User: How does a nanobody hold a patch of helices and loops where acids, lysines and exposed backbone mingle with small hydrophobic surfaces? My target is a eukaryotic glutaredoxin domain-containing protein.

Target: MSAAQTKTDSIIAENAVAVFSKSYCPYCKATKQLLNDLNAKYYSIELDQVDDGSAIQAYLKEKTNQGSVPNIFIGQKHVGGNSDLQAKNKKELEAQLKELNVIVA

Starting nanobody: EVQLVESGGGVVQPGGSLRLSCAASGSISKFNTMAWYRQAPGKQRELVALITRRGSTISADSVKGRFTISRVNAKDTVYLQMNSLRPEDTALYYCYMVQFRVVENLKYWGQGTLVTVSS

The predicted pose of the binder on its target:
Amino acid sequence: MSAAQTKTDSIIAENAVAVFSKSYCPYCKATKQLLNDLNAKYYSIELDQVDDGSAIQAYLKEKTNQGSVPNIFIGQKHVGGNSDLQAKNKKELEAQLKELNVIVA
Amino acid sequence: EVQLVESGGGVVQPGGSLRLSCAASGSISKFNTMAWYRQAPGKQRELVALITRRGSTISADSVKGRFTISRVNAKDTVYLQMNSLRPEDTALYYCYMVQFRVVENLKYWGQGTLVTVSS
């Protein structure tokens, strides 16, 4: 088992909202902006700023069939990228995040 | 505060089986992640298996097909069934649970139970 697989799976399991990101990516920034606008707590990792970022991204492609960033997980379920997040019903997304205890009511 | 107490460790021969238990002092239904980690001497602590509140499981490749994590909410207990044990499975095994919170997640560790697989 690779260290990148373990690290990726742990990030997904231990955080209600996990965003695998790159610091220069405008879609990643849009994802973070949406979450910030909802006052939602999230974990993000900038794959361009960590030594194992390429290995993590390769594993994510294998796991989810998505090689691109942002790669978003909510409640340990794969959401997809920024367009998938933006397409969600906002009231339903807020309710999900509140149930996961990442938004202050 | 929840306390986690592991049991079921011991000495076994290669190929043997053990069942580890992690008893919680409170309800485990609130935890979003429940897991077993292990640490062998001179090694980093590593994830062995985890189970989510919804019942999804993940196992390390080194134990896939041999170890199964499960839970019984009515008993507030998480289990690790270990089959086909190998000398490299020798380690201190820790129970770990996470509750998601707005500010900081709550993380609980057990004290560990020793598993020794000796030829």

Advisor: It must displace water while supplying partners for the polar groups it covers. All structures and outcomes here come from computation, and real binding may differ. Numbering runs sequentially along each chain, and mutations always refer to the binder.

User: V103 in CDR3 only grazes target K41. How does V103N bind compared with the start?

Advisor: Just as well, by prediction, so the start remains the current lead. Asparagine also grazes K41, suggesting little depends on valine here.

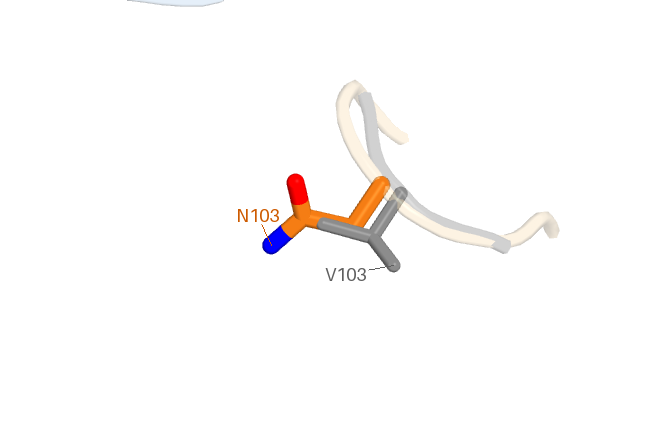
V103N, with no target residue near enough to draw; close-ups show old side chains gray, new ones orange and target residues blue. Only one of the repeated predictions is pictured each time, with dashes for its possible hydrogen bonds; only those that persist from model to model count as bonds in the text.

User: The backbone of R101 in CDR3 hydrogen-bonds to target K41. Does R101T improve recognition?

Advisor: No, predicted recognition is unaffected. Threonine keeps the bond, which needs no arginine side chain.

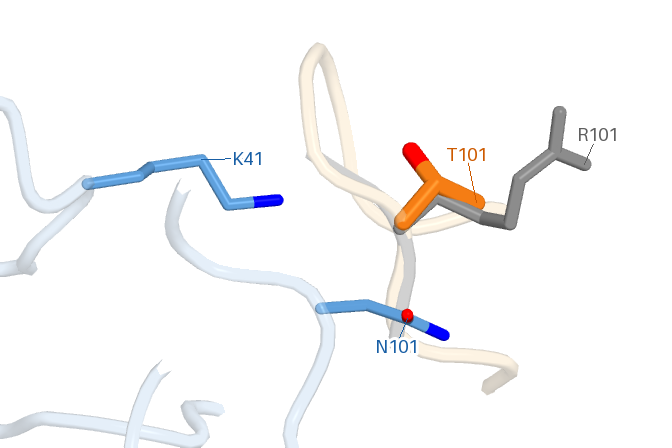
R101T beside target K41 and N101.

User: T52 in CDR2 rests against target Q76. Would T52S hurt the grip?

Advisor: No, binding is expected to hold steady. Serine only brushes Q76, so threonine's extra methyl probably contributes little.

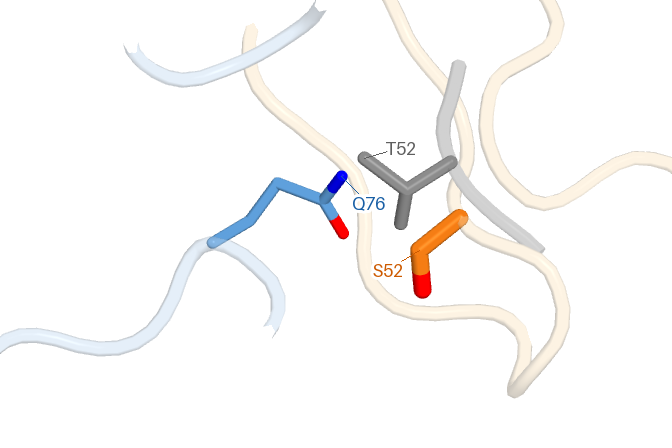
T52S beside target Q76.

User: Back at R101 and its backbone bond to target K41, does R101P make a better binder?

Advisor: No, a worse one in the model, with no reliable placement. Proline lacks an amide hydrogen and restricts the backbone, which may disturb the loop.

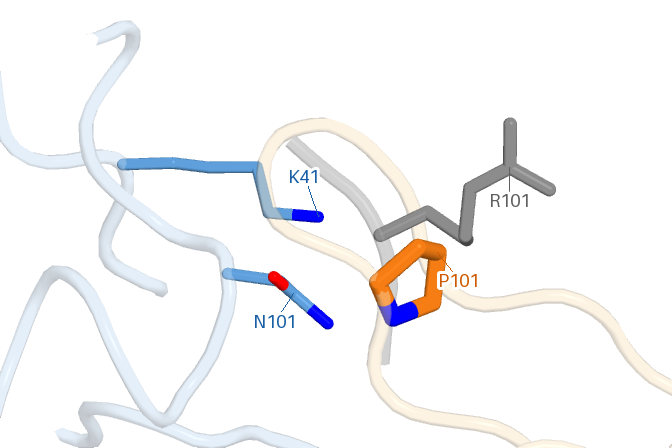
R101P laid onto the earlier pose, with target K41 and N101.

User: I58 in CDR2 skims target D9. How does I58T compare?

Advisor: Predicted binding is about equal. Threonine makes no lasting contact, and binder Y37 loses its hydrogen bond to target E14. Meanwhile binder E46, L47 and V102 gain contacts with target M1, D9 and K41 respectively, perhaps compensating.

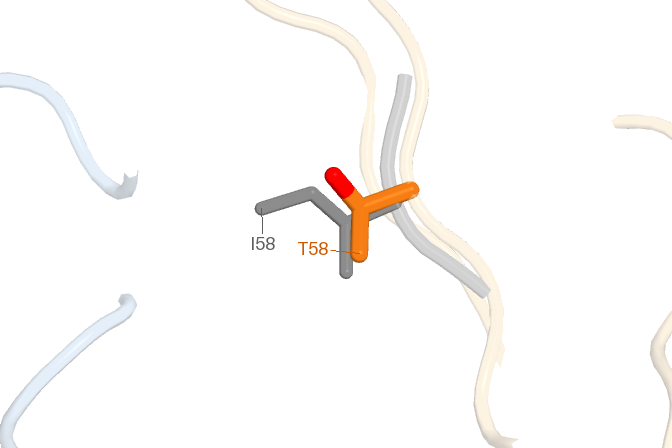
I58T with the old binder laid onto the new pose and no target residue near enough to draw.

User: F100 in CDR3 nestles against target E14, N15, A16 and L100, its backbone bonding to target N101. Does F100N improve recognition?

Advisor: No, predicted recognition worsens sharply, leaving no dependable pose. A small polar amide probably cannot fill the ring's place.

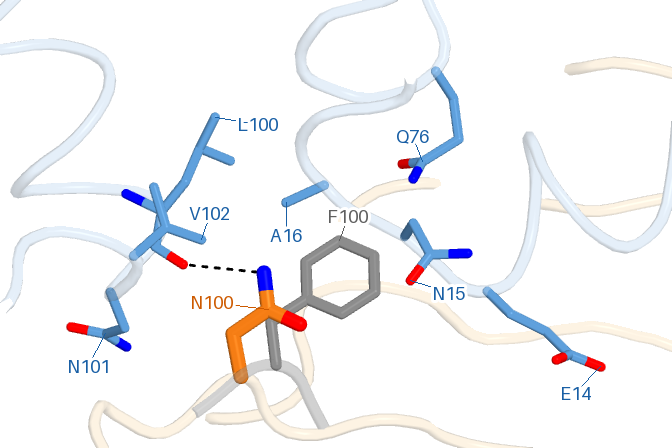
F100N amid target E14, N15, A16 and L100.

User: Would R101Q, at that backbone link to target K41, hurt the grip?

Advisor: No, it should hold, by prediction. The bond survives again, suggesting that backbone shape matters more than charge here.

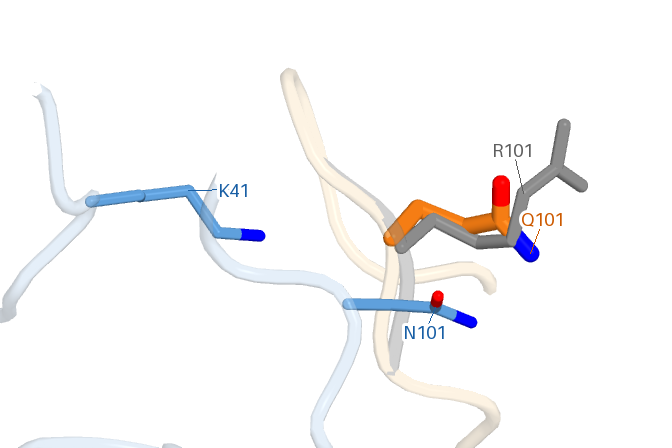
R101Q beside target K41 and N101.

User: T33 in CDR1 sits against target A13 and hydrogen-bonds to its backbone. Does T33W make a better binder?

Advisor: No, a far worse one is predicted, without a settled pose. Tryptophan is probably too bulky so close to the helix.

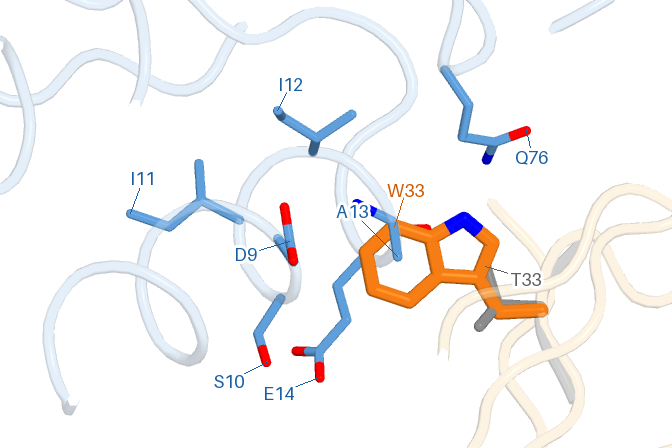
T33W laid onto the earlier pose, near target A13, E14 and Q76.

User: R54 in CDR2 lies near the like charge of target K77, while V103 grazes target K41. How does R54N with V103N compare?

Advisor: Modelled binding is about the same, so the start still leads. N54 has no stable contact and N103 stays marginal. Any repulsion relieved seems minor.

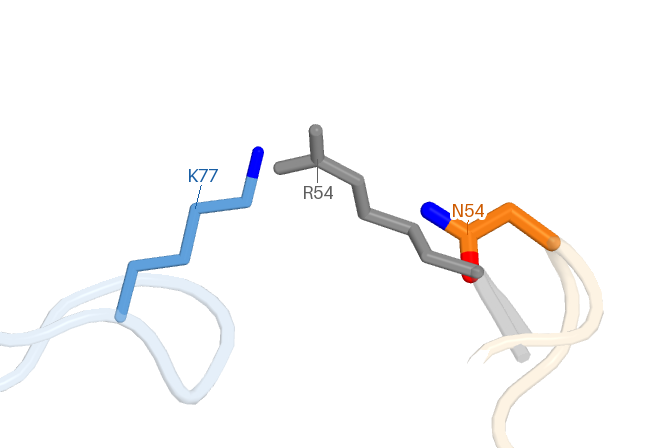
R54N beside target K77.

User: N32 in CDR1 lightly brushes target Q76. Does N32L improve recognition?

Advisor: No, predicted recognition falls steeply, with no trustworthy pose. So faint a contact does not explain this; leucine may upset the loop itself.

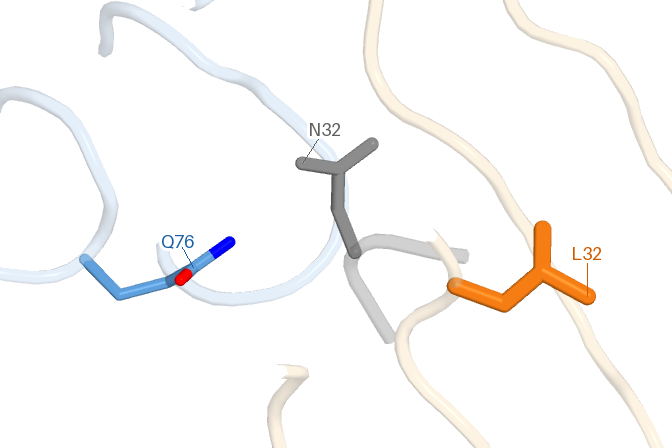
N32L laid onto the earlier pose, near target Q76.

User: Y96, at the base of CDR3, leans on target E14. Would Y96L hurt the grip when combined with R54N and V103N, near target K77 and K41?

Advisor: No, the predicted grip improves greatly, and this triple mutant becomes the current lead. L96 still meets E14, N54 remains free, and the N103 backbone bonds to K41. Binder E46 reaches target M1, and binder V102 settles against target V102 and I103. Since the other two mutations were neutral together, Y96L appears decisive in this background, perhaps because a smaller side chain lets the surfaces seat better.

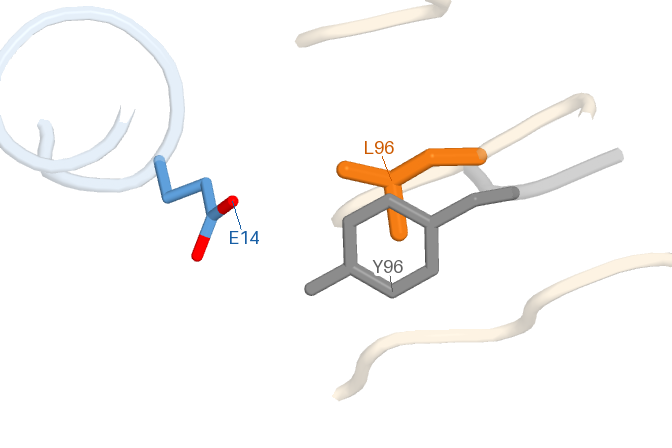
Y96L beside target E14.

User: Does F100M, replacing the ring against target E14, N15, A16 and L100, make this lead a better binder?

Advisor: No, the prediction is much worse and the placement uncertain. Methionine is hydrophobic too, so the ring's flat, rigid shape probably matters.

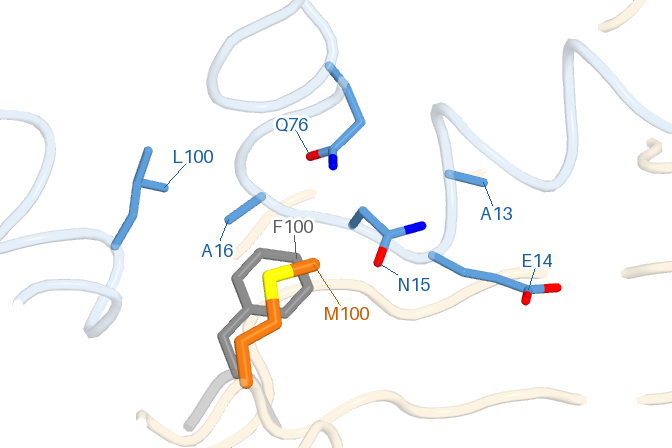
F100M amid target E14, N15, A16 and L100.

User: L50 in CDR2 covers target A13, and the R101 backbone bonds to target K41. How does L50R with R101Y compare?

Advisor: It is predicted to bind far more weakly, with no clear pose. Burying a charge against alanine could be costly, though neither mutation is isolated.

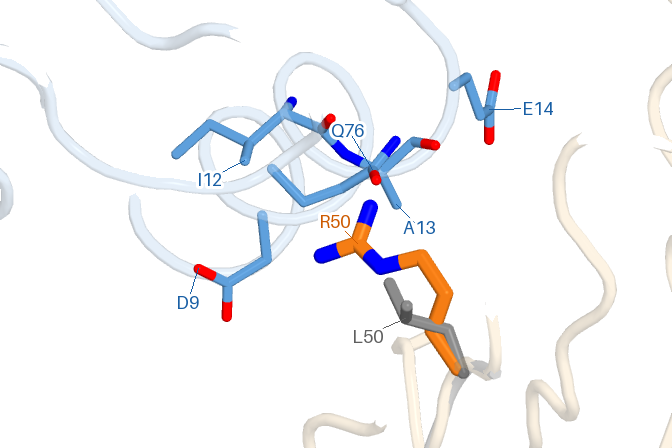
L50R laid onto the earlier pose, near target D9, A13 and Q76.

User: S56 in CDR2 skims target K77. N105 in CDR3 hydrogen-bonds to target K41 and the backbone of target E14. Does S56Q with N105F improve recognition?

Advisor: No, computed recognition is far poorer, and no convincing pose emerges. Phenylalanine cannot make those side-chain bonds, but S56Q may share the blame.

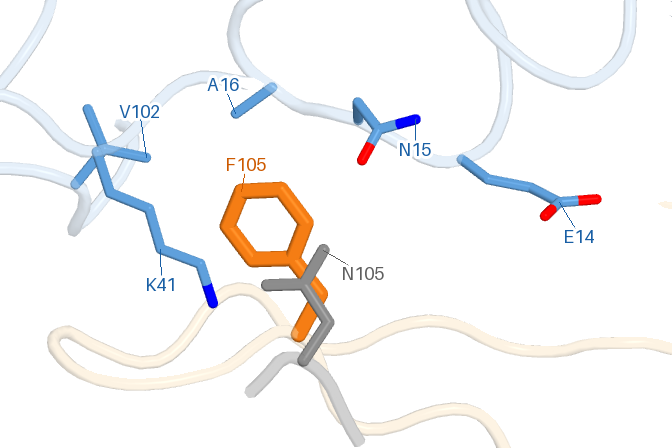
N105F near target E14, N15 and K41.

User: Would F100T with N105E hurt the grip? They replace the ring beside target A16 and L100 and the amide bridging target E14 and K41.

Advisor: Yes, predicted binding weakens severely and the pose becomes unreliable. Given the earlier F100 replacements, losing the ring could suffice, so glutamate's effect remains unknown.

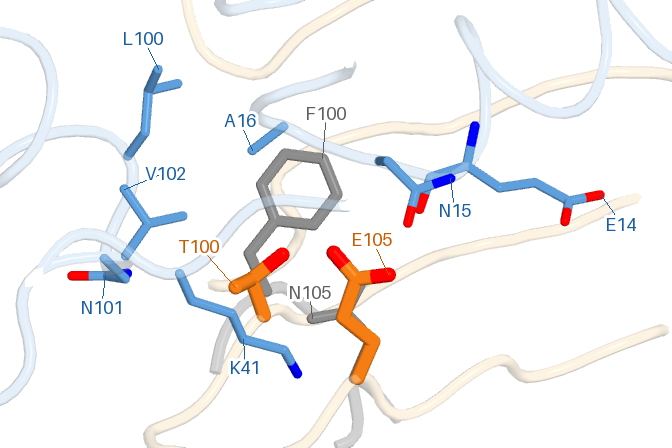
F100T and N105E near target E14, A16, K41 and L100.

User: In this lead N32 has no persistent contact, while N105 bonds to target E14 and K41. Does N32Q with N105D make a better binder?

Advisor: Yes, it does in the model, and it becomes the current lead. D105 forms a salt bridge with K41, Q32 grazes target N101, and binder N103 loses its backbone bond to K41. The charge pair is a plausible cause, although the mutations are not separated.

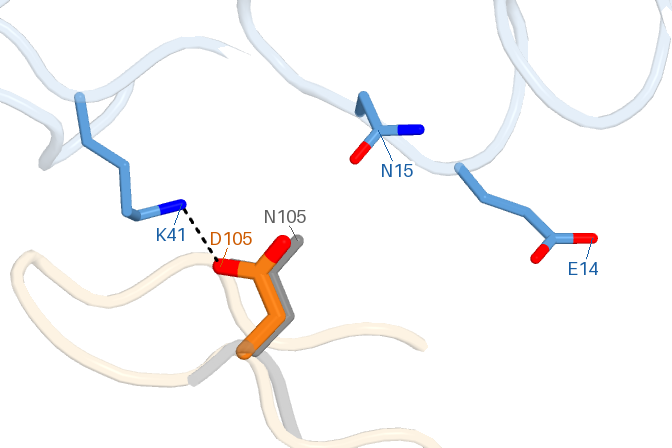
N105D near target E14, N15 and K41.

User: S56 now has no consistent contact with the target. How does S56D compare?

Advisor: It is predicted to bind more tightly and takes over as the current lead. Aspartate forms a salt bridge with K77 on a target strand, which likely explains the gain.

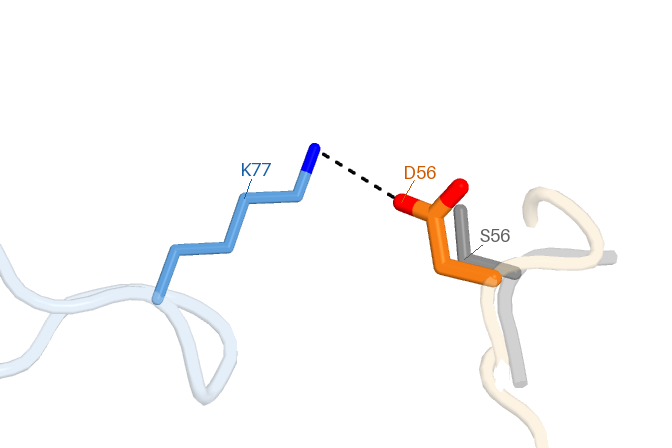
S56D beside target K77.

User: D56 pairs with target K77, and F100 lies against target E14, N15, A16 and L100. Binder V102 shares a backbone bond with target N101 and rests on target V102, I103 and V104. Do D56A, F100W and V102E together improve recognition?

Advisor: No, predicted recognition worsens greatly, and the binder adopts a different pose. A56 has no lasting partner, W100 meets target P26 and Y27, and E102 pairs with target K61. Several anchors change at once, so none can be singled out.

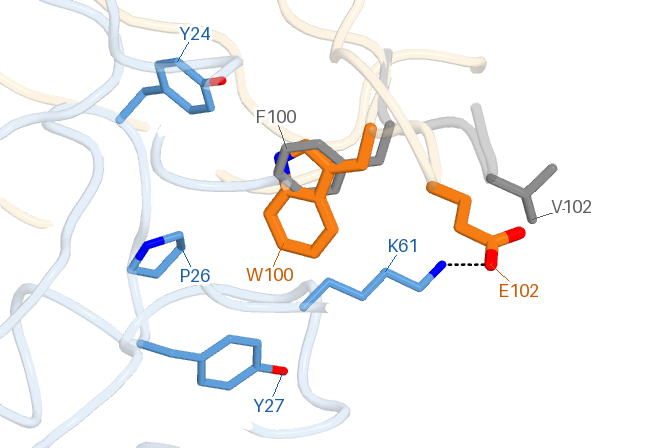
F100W and V102E with the old binder laid onto the new pose, near target Y24, P26, Y27 and K61.

User: T33 now hydrogen-bonds to target Q76 and the backbone of target A13. Would T33V hurt the grip?

Advisor: No, the expected grip improves, making this the current lead. Valine loses both bonds and only brushes those residues, so the contacts do not explain the gain. It keeps threonine's size, unlike tryptophan, and may cost less to strip of water.

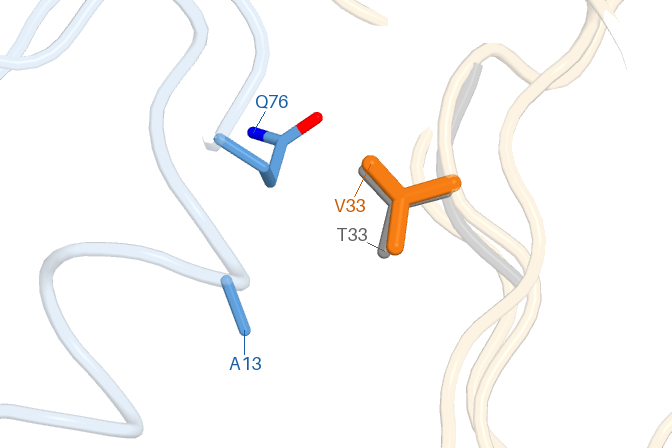
T33V beside target A13 and Q76.

User: Which design is best overall?

Advisor: The current lead, carrying N32Q, T33V, R54N, S56D, Y96L, V103N and N105D. It is predicted to bind far better than the start, with a confidently modelled interface.

Final nanobody: EVQLVESGGGVVQPGGSLRLSCAASGSISKFQVMAWYRQAPGKQRELVALITRNGDTISADSVKGRFTISRVNAKDTVYLQMNSLRPEDTALYYCLMVQFRVNEDLKYWGQGTLVTVSS

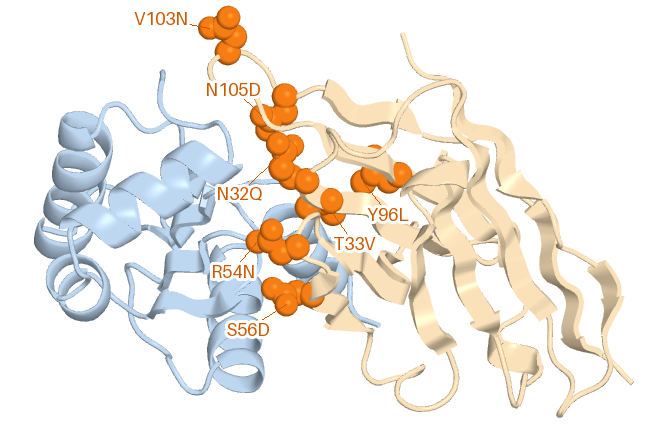
The final complex, with the target pale blue, the binder pale orange and side chains changed from the start as orange spheres.

User: What does this target want from a binder?

Advisor: The predictions favor phenylalanine at binder position 100, against target E14, N15, A16 and L100. Beside it, binder V102 supplies a backbone bond and hydrophobic contact with the target's C-terminal stretch. Binder L47 and L50 cover target A13, while target E14 meets binder L96, hydrogen-bonds to Y37 and pairs with K107.

They also favor aspartates at binder positions 56 and 105, facing target K77 and K41, a compact valine at 33, and leucine over tyrosine at 96. Position 101 works through its backbone and accepts arginine, threonine or glutamine.

They argue against replacing F100, or placing proline at 101, tryptophan at 33 or leucine at 32. Arginine at 50 and phenylalanine at 105 are suspect too, though each appears only alongside another mutation.